Design review of a minibinder against an Activator of Hsp90 ATPase homologue 1/2-like C-terminal domain-containing protein

Target, from the Bacteroidota/Chlorobiota group: MQTNTNFEIVSIRDVHASIEYVFKAWSDPFHLRNWWGPKGFTNSFHDFDFRPGGRWSFVMHGPEGGNYVNESIFLEITEPTLISFDHVSPPLFRIVARFEALTPSSTRILFTMIFNSAAEKEKLMGIVPEKNEENFDRLEAELAKMKM

Starting binder, 94 residues: ELELDDEEELKAVGSIFFMFFFEYPPLLELYLSDDDDDDVDFDKEELYEPIKEMLEEMAKVSPSVRKKYEENKNNPDGLFEFHRKIMRIMSKRR

Computed backbone of the complex, before any changes:
């Protein structure tokens, strides 16, 4: 029985950057604000208290002009391998990002979204994996800039 | 009948569809309760403006959605049916 796979959507990407750069892309709001979200979205961060129990609040701005408020609380942070947080306003879900060094200059990212039911996971399978791939593309672009 | 066969158009519409779950969480509850063969009972008075707003934003990035929106923008039942078709498209994208 795989109860965690019933509630989880897992997306995996291998990137050409060290685990330290990948962790910095998530932990430094100057970098994170540039790549977080679907293609074409931008971000305005209000709070980014990067510690267990710290608040992360921001507004995501759509290319069409929409504004989308997001509130999260960081849960567990283990540098450079783990960042997890809860989205604490509806919709409620948890994100667990794990990083594995494959070589000194390449990293595997395991990005897990945990929902509140198997039914929720199943309905979101039509949307979420593609948005995660767009987000990984944006992360790769940010990592490339960081290495220059 | 609405067809989102342009990959970039479908991705942009999907992004807005997903982000509106954050703006109006009852839209997520409606999406979770939708079924291909069943009528979904929901508070149309409460959800009309959120649904209309979502479709208007999608119309800005999708000529296909724009066409259907303009055909139905003054017909609430037509907008609800159009939204239902979008939900079905999103749920079948695996």
């Amino acid at each position: 029985m795989q109860t965690n796979t019933n509630f989880e959507i897992v997306s995996i990407r291998d990137v050409h950057a060290s685990i330290e750069y990948v962790f910095k892309a998530w932990s430094d709001p100057f970098h994170l604000r540039n790549w977080w979200g679907p293609k074409g979205f931008t971000n305005s961060f209000h709070d980014f208290d990067f510690r267990p129990g710290g608040r992360w609040s921001f507004v995501m701005h759509g290319p069409e002009g929409g504004n989308y408020v997001n509130e999260s609380i960081f849960l567990e942070i283990t540098e450079p391998t783990l960042i997890s947080f809860d989205h604490v306003s509806p919709p409620l879900f948890r994100i667990v990002a794990r990083f594995e060094a494959l070589t000194p200059s390449s990293t595997r990212i395991l990005f897990t979204m945990i929902f509140n039911s198997a039914a929720e996971k199943e309905k979101l399978m039509g949307i979420v994996p593609e948005k995660n791939e767009e987000n990984f593309d944006r992360l790769e672009a940010e990592l490339a800039k960081m290495k220059m | 009948e609405l067809e989102l066969d342009d990959e970039e158009e479908l991705k942009a519409v999907g992004s807005i569809f997903f982000m509106f779950f954050f703006e109006y969480p009852p839209l997520l509850e409606l999406y979770l309760s939708d079924d291909d063969d069943d009528d979904v009972d929901f508070d149309k008075e409460e959800l009309y403006e959120p649904i209309k707003e979502m479709l208007e934003e999608m119309a800005k990035v999708s000529p296909s959605v724009r066409k259907k929106y303009e055909e139905n923008k003054n017909n609430p039942d037509g907008l609800f049916e159009f939204h239902r078709k979008i939900m079905r498209i999103m749920s079948k994208r695996r």

The site combined a largely hydrophobic surface, including target Phe41, Met60, Tyr68, Pro91, Phe93 and Ile127, with charged residues such as Lys39, Glu64, Glu120, Lys123, Glu130, Lys131 and Glu134. The binder covered it mainly with its first two helices. All structures and binding outcomes here were computed, not measured. Each step started from the best design so far and was compared with it.

The first step put tryptophan in place of binder Phe20, histidine in place of Tyr31 and alanine in place of Arg94. The design ranked far worse and could not be placed reliably on the target. The original residues had touched target Tyr68, Lys123 and Glu122 respectively, but no single swap could be blamed.

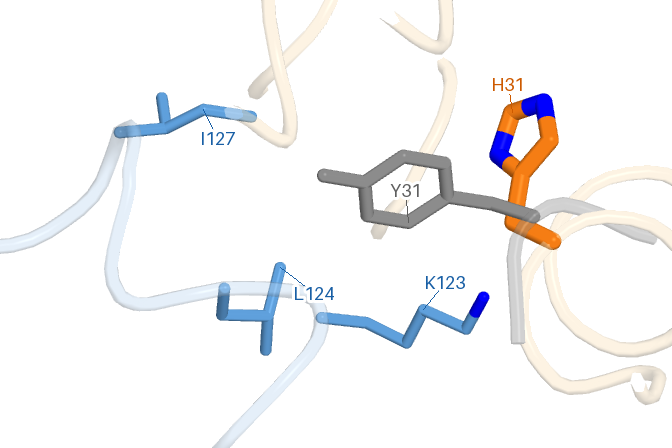
Histidine (orange) in place of binder Tyr31 (gray), with target Lys123, Leu124 and Ile127 (blue). Only one of the repeated predictions is pictured each time, with dashes for its possible hydrogen bonds; the text counts only contacts that most of the models share.

With phenylalanine in place of binder Tyr31, predicted affinity fell, and the binding geometry was uncertain. This swap removed only the hydroxyl, which had hydrogen-bonded to the backbone of target Lys123, suggesting that the bond helped anchor helix 2.

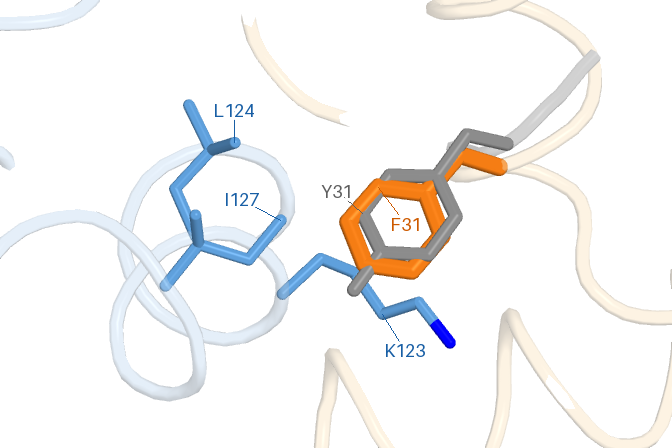
Phenylalanine in place of binder Tyr31, with target Lys123, Leu124 and Ile127.

Asparagine in place of Glu57, in binder helix 3, ranked better and was kept. Both side chains lay against target Glu64, so the neutral amide probably preserved the contact while relieving repulsion between two acids. Binder Phe18 also gained contact with target Leu124.

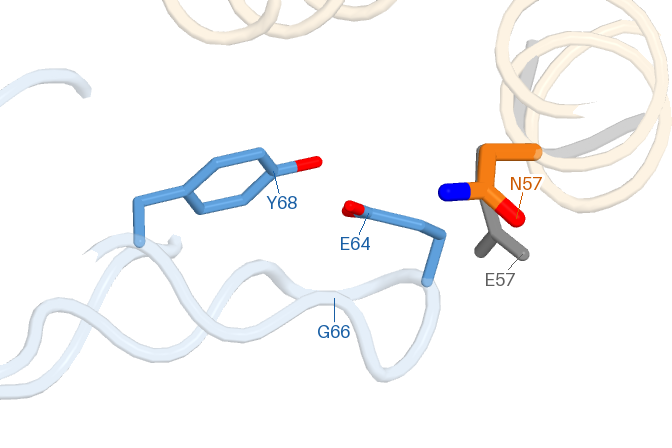
Asparagine in place of binder Glu57, with target Glu64, Gly66 and Tyr68.

Next came isoleucine in place of binder Ser15, valine in place of Asp35 and isoleucine in place of Val61, a combination predicted to bind worse. Ile15 still met target Pro38 and Phe41 but lacked serine's hydrogen bond to Lys131. Val35 only grazed target Lys123, and Ile61 stayed against target Glu64. The missing bond may have contributed, as may a lost salt bridge between binder Glu8 and target Lys39.

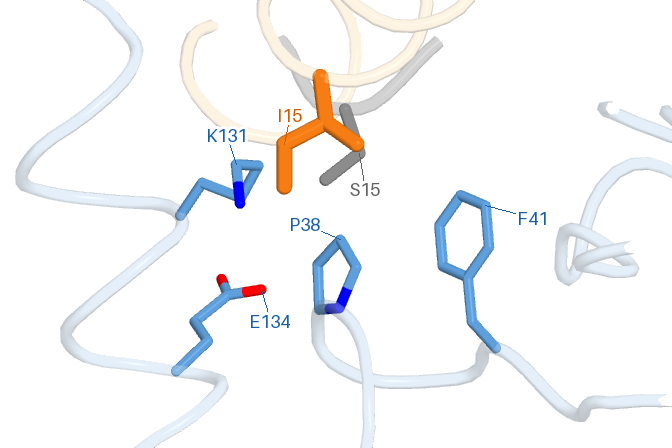
Isoleucine in place of binder Ser15, with target Pro38, Phe41, Lys131 and Glu134.

Tryptophan in place of binder Glu8, glutamate in place of Ser15 and valine in place of Arg94 lowered predicted affinity sharply. No dependable model of the complex emerged. The swaps removed side chains that had bonded to target Lys39 and Lys131 and touched Met125, but their effects could not be separated.

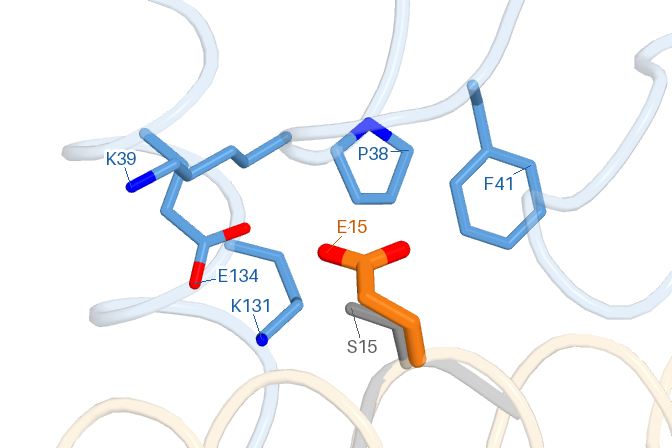
Glutamate in place of binder Ser15, overlaid on the earlier design's pose, with target Pro38, Lys39, Phe41, Lys131 and Glu134.

Arginine in place of Lys11, in binder helix 1, raised predicted affinity and was carried forward. Lysine had rested on target Glu130. Arginine instead formed a salt bridge with target Glu134 and a hydrogen bond to the backbone of Lys39, while its own backbone stayed bonded to Lys131. These links from its broad guanidinium group may have outweighed the nearby positive charge of both target lysines.

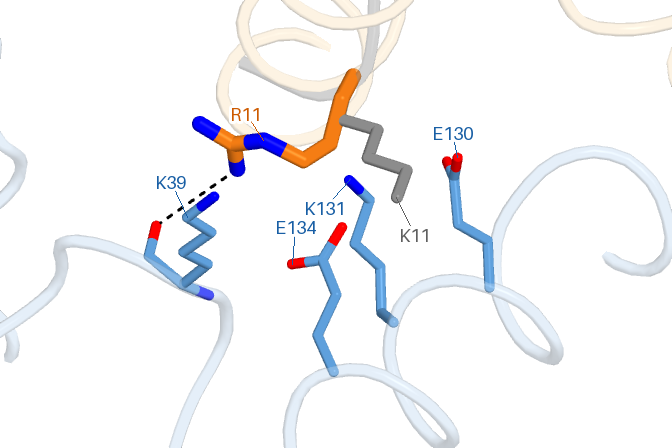
Arginine in place of binder Lys11, with target Lys39, Glu130, Lys131 and Glu134.

Arginine in place of binder Ala12 left the ranking about the same and was not kept. Neither residue made a lasting contact with the target, which probably explained the indifference.

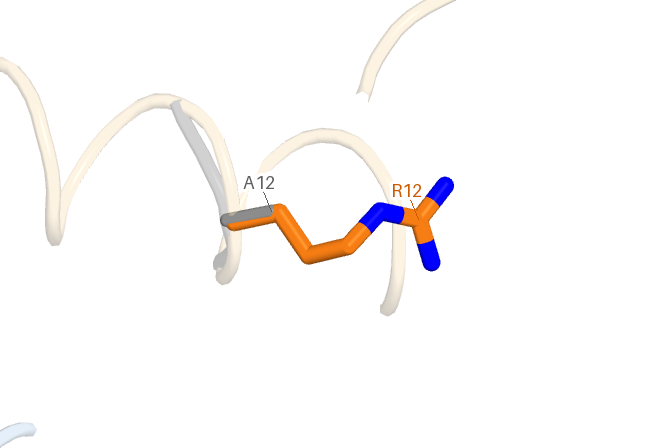
Arginine in place of binder Ala12, with no target residue near enough to show.

The following step put phenylalanine in place of binder Ser15, tyrosine in place of Leu32 and glutamine in place of Ser91. It ranked far worse, with no trustworthy bound arrangement. Ser15 had sat against target Phe41 and Lys131, Leu32 against target Glu120 and Lys123, and Ser91 just within reach of that last lysine. All three replacements were larger, so crowding was a plausible but unproven cause.

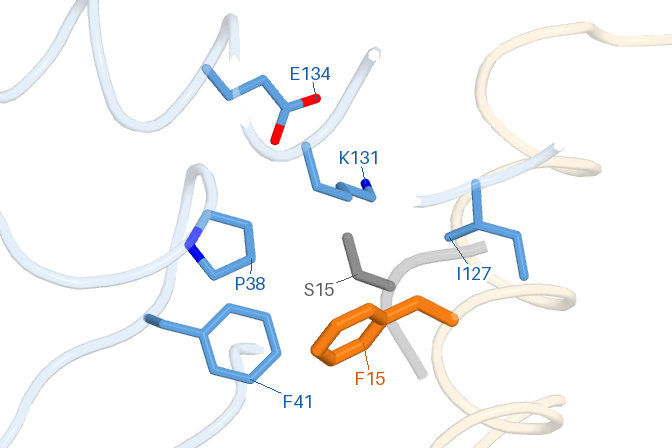
Phenylalanine in place of binder Ser15, with target Pro38, Phe41, Ile127, Lys131 and Glu134.

With histidine in place of Phe20, the binder was predicted to bind better, and this became the best design so far. Both rings lay against target Tyr68, while binder Leu28 loosened its contact with target Pro91. A smaller, more polar ring may have suited this spot, but the contacts did not explain the gain.

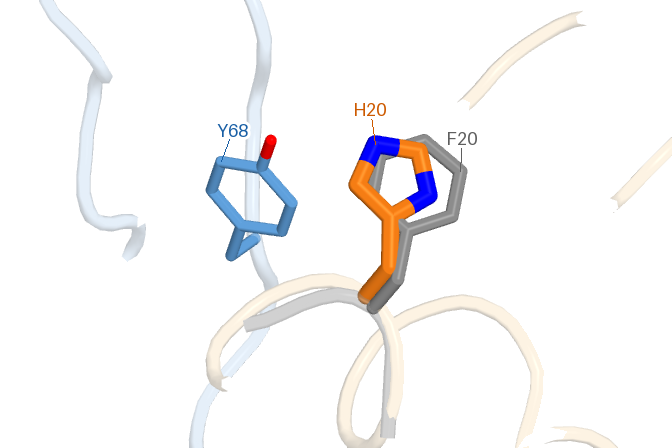
Histidine in place of binder Phe20, with target Tyr68.

Aspartate in place of binder Arg11 caused a large fall in predicted affinity. The backbone bond to target Lys131 survived, but the salt bridge to Glu134 and the bond to Lys39 did not. A negative charge now sat near target Glu130 and Glu134, probably turning attraction into repulsion.

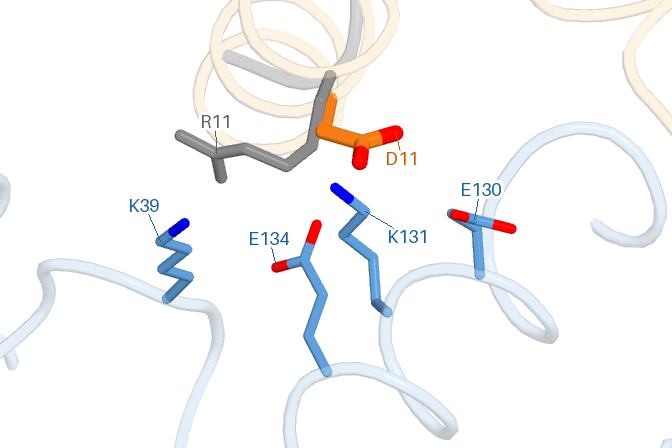
Aspartate in place of binder Arg11, with target Lys39, Glu130, Lys131 and Glu134.

Alanine in place of binder Ser15 ranked worse. It touched target Phe41 and Lys131 but could not hydrogen-bond to the lysine. Because this swap came alone and added no bulk, it pointed to the serine hydroxyl as useful, in keeping with the earlier combinations that replaced it.

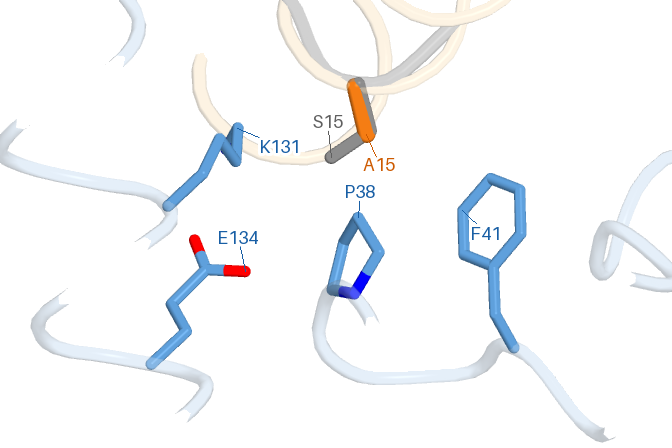
Alanine in place of binder Ser15, with target Pro38, Phe41, Lys131 and Glu134.

With valine in place of binder Ile16, predicted affinity was essentially unchanged, and isoleucine stayed. Either branched side chain reached target Glu64, so the extra carbon seemed to matter little. Binder Arg11 lost its bond to the backbone of target Lys39 without evident cost.

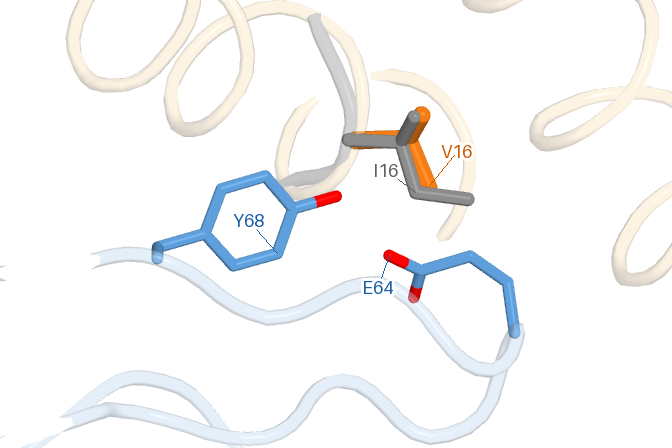
Valine in place of binder Ile16, with target Glu64 and Tyr68.

Glycine in place of binder Glu8 ranked far worse. By then the glutamate only brushed target Lys39, so losing that contact hardly explained the result. The binder shifted on the target, and its Arg11 left target Lys39 and bonded to the backbone of Gly126. Glycine favors helices poorly and may have unsettled this part of helix 1.

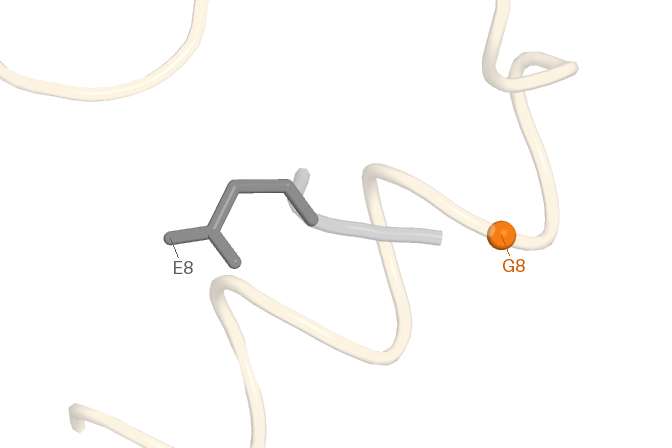
Glycine in place of binder Glu8, with the old binder overlaid on the new pose and no target residue near enough to show.

Serine in place of binder Gly14, leucine in place of Phe18 and tyrosine in place of Leu28 came together. Predicted affinity rose, and all three were kept. Ser14 added a hydrogen bond to target Lys131, which glycine had scarcely reached. Where Leu28 had made only glancing contact, Tyr28 lay against target Pro91, Glu120 and Leu124 and hydrogen-bonded to Glu120. Leu18 retained target Ile127 but gave up Leu124 and Val128. The new bonds plausibly outweighed the lost packing, though no swap was tested alone.

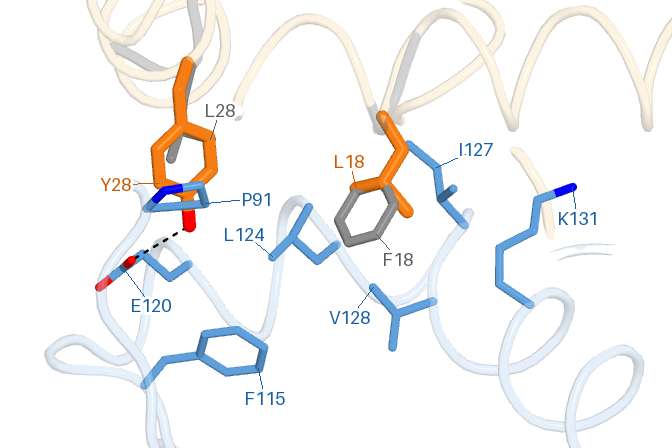
Leucine in place of binder Phe18 and tyrosine in place of Leu28, with target Pro91, Glu120, Leu124, Ile127 and Val128.

Lysine in place of binder Arg11 ranked about the same, so arginine remained. Lysine returned to target Glu130 and gave up the links to Lys39 and Glu134. Arginine's earlier advantage thus seemed to depend on the surrounding design, with positive charge the steadier preference.

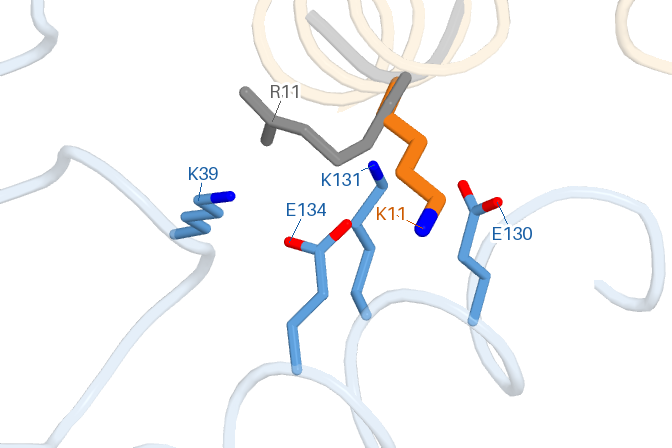
Lysine in place of binder Arg11, with target Lys39, Glu130, Lys131 and Glu134.

The best design overall carried Arg11, Ser14, Leu18, His20, Tyr28 and Asn57. It ranked far better than the start and had a confidently predicted interface.

Final binder: ELELDDEEELRAVSSIFLMHFFEYPPLYELYLSDDDDDDVDFDKEELYEPIKEMLENMAKVSPSVRKKYEENKNNPDGLFEFHRKIMRIMSKRR

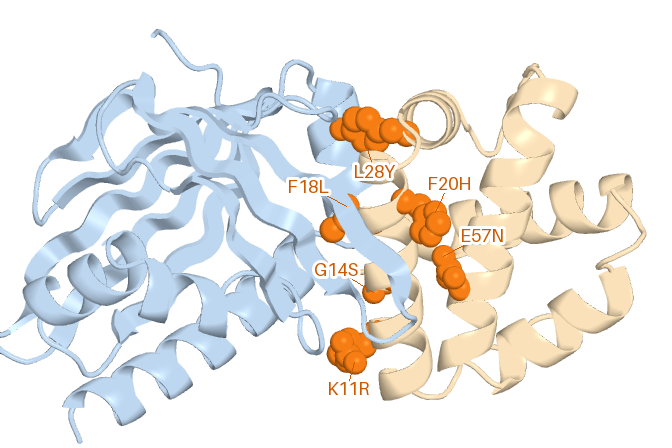
The final complex, with the target pale blue, the binder pale orange and side chains that differ from the start as orange spheres.

The predictions favored a binder with a hydrophobic center on helix 1: Met19 against target Phe41, Met60 and Tyr68; Phe22 against target Asn70, His87, Pro91 and Phe93; and Phe17 and Leu18 against target Ile127. Of these, only position 18 was varied, so the case for the others rested on contacts alone. Around that center they favored a positive residue at binder position 11 near target Glu130 and Glu134, serine at 15 for target Lys131, histidine at 20 beside target Tyr68, tyrosine at 31 for the backbone of target Lys123, and a neutral amide at 57 beside target Glu64. Binder Ser14, Leu18 and Tyr28 were favored as a set. The predictions argued against acids at binder positions 11 and 57, glycine at 8, and removing the hydroxyl at 15 or 31.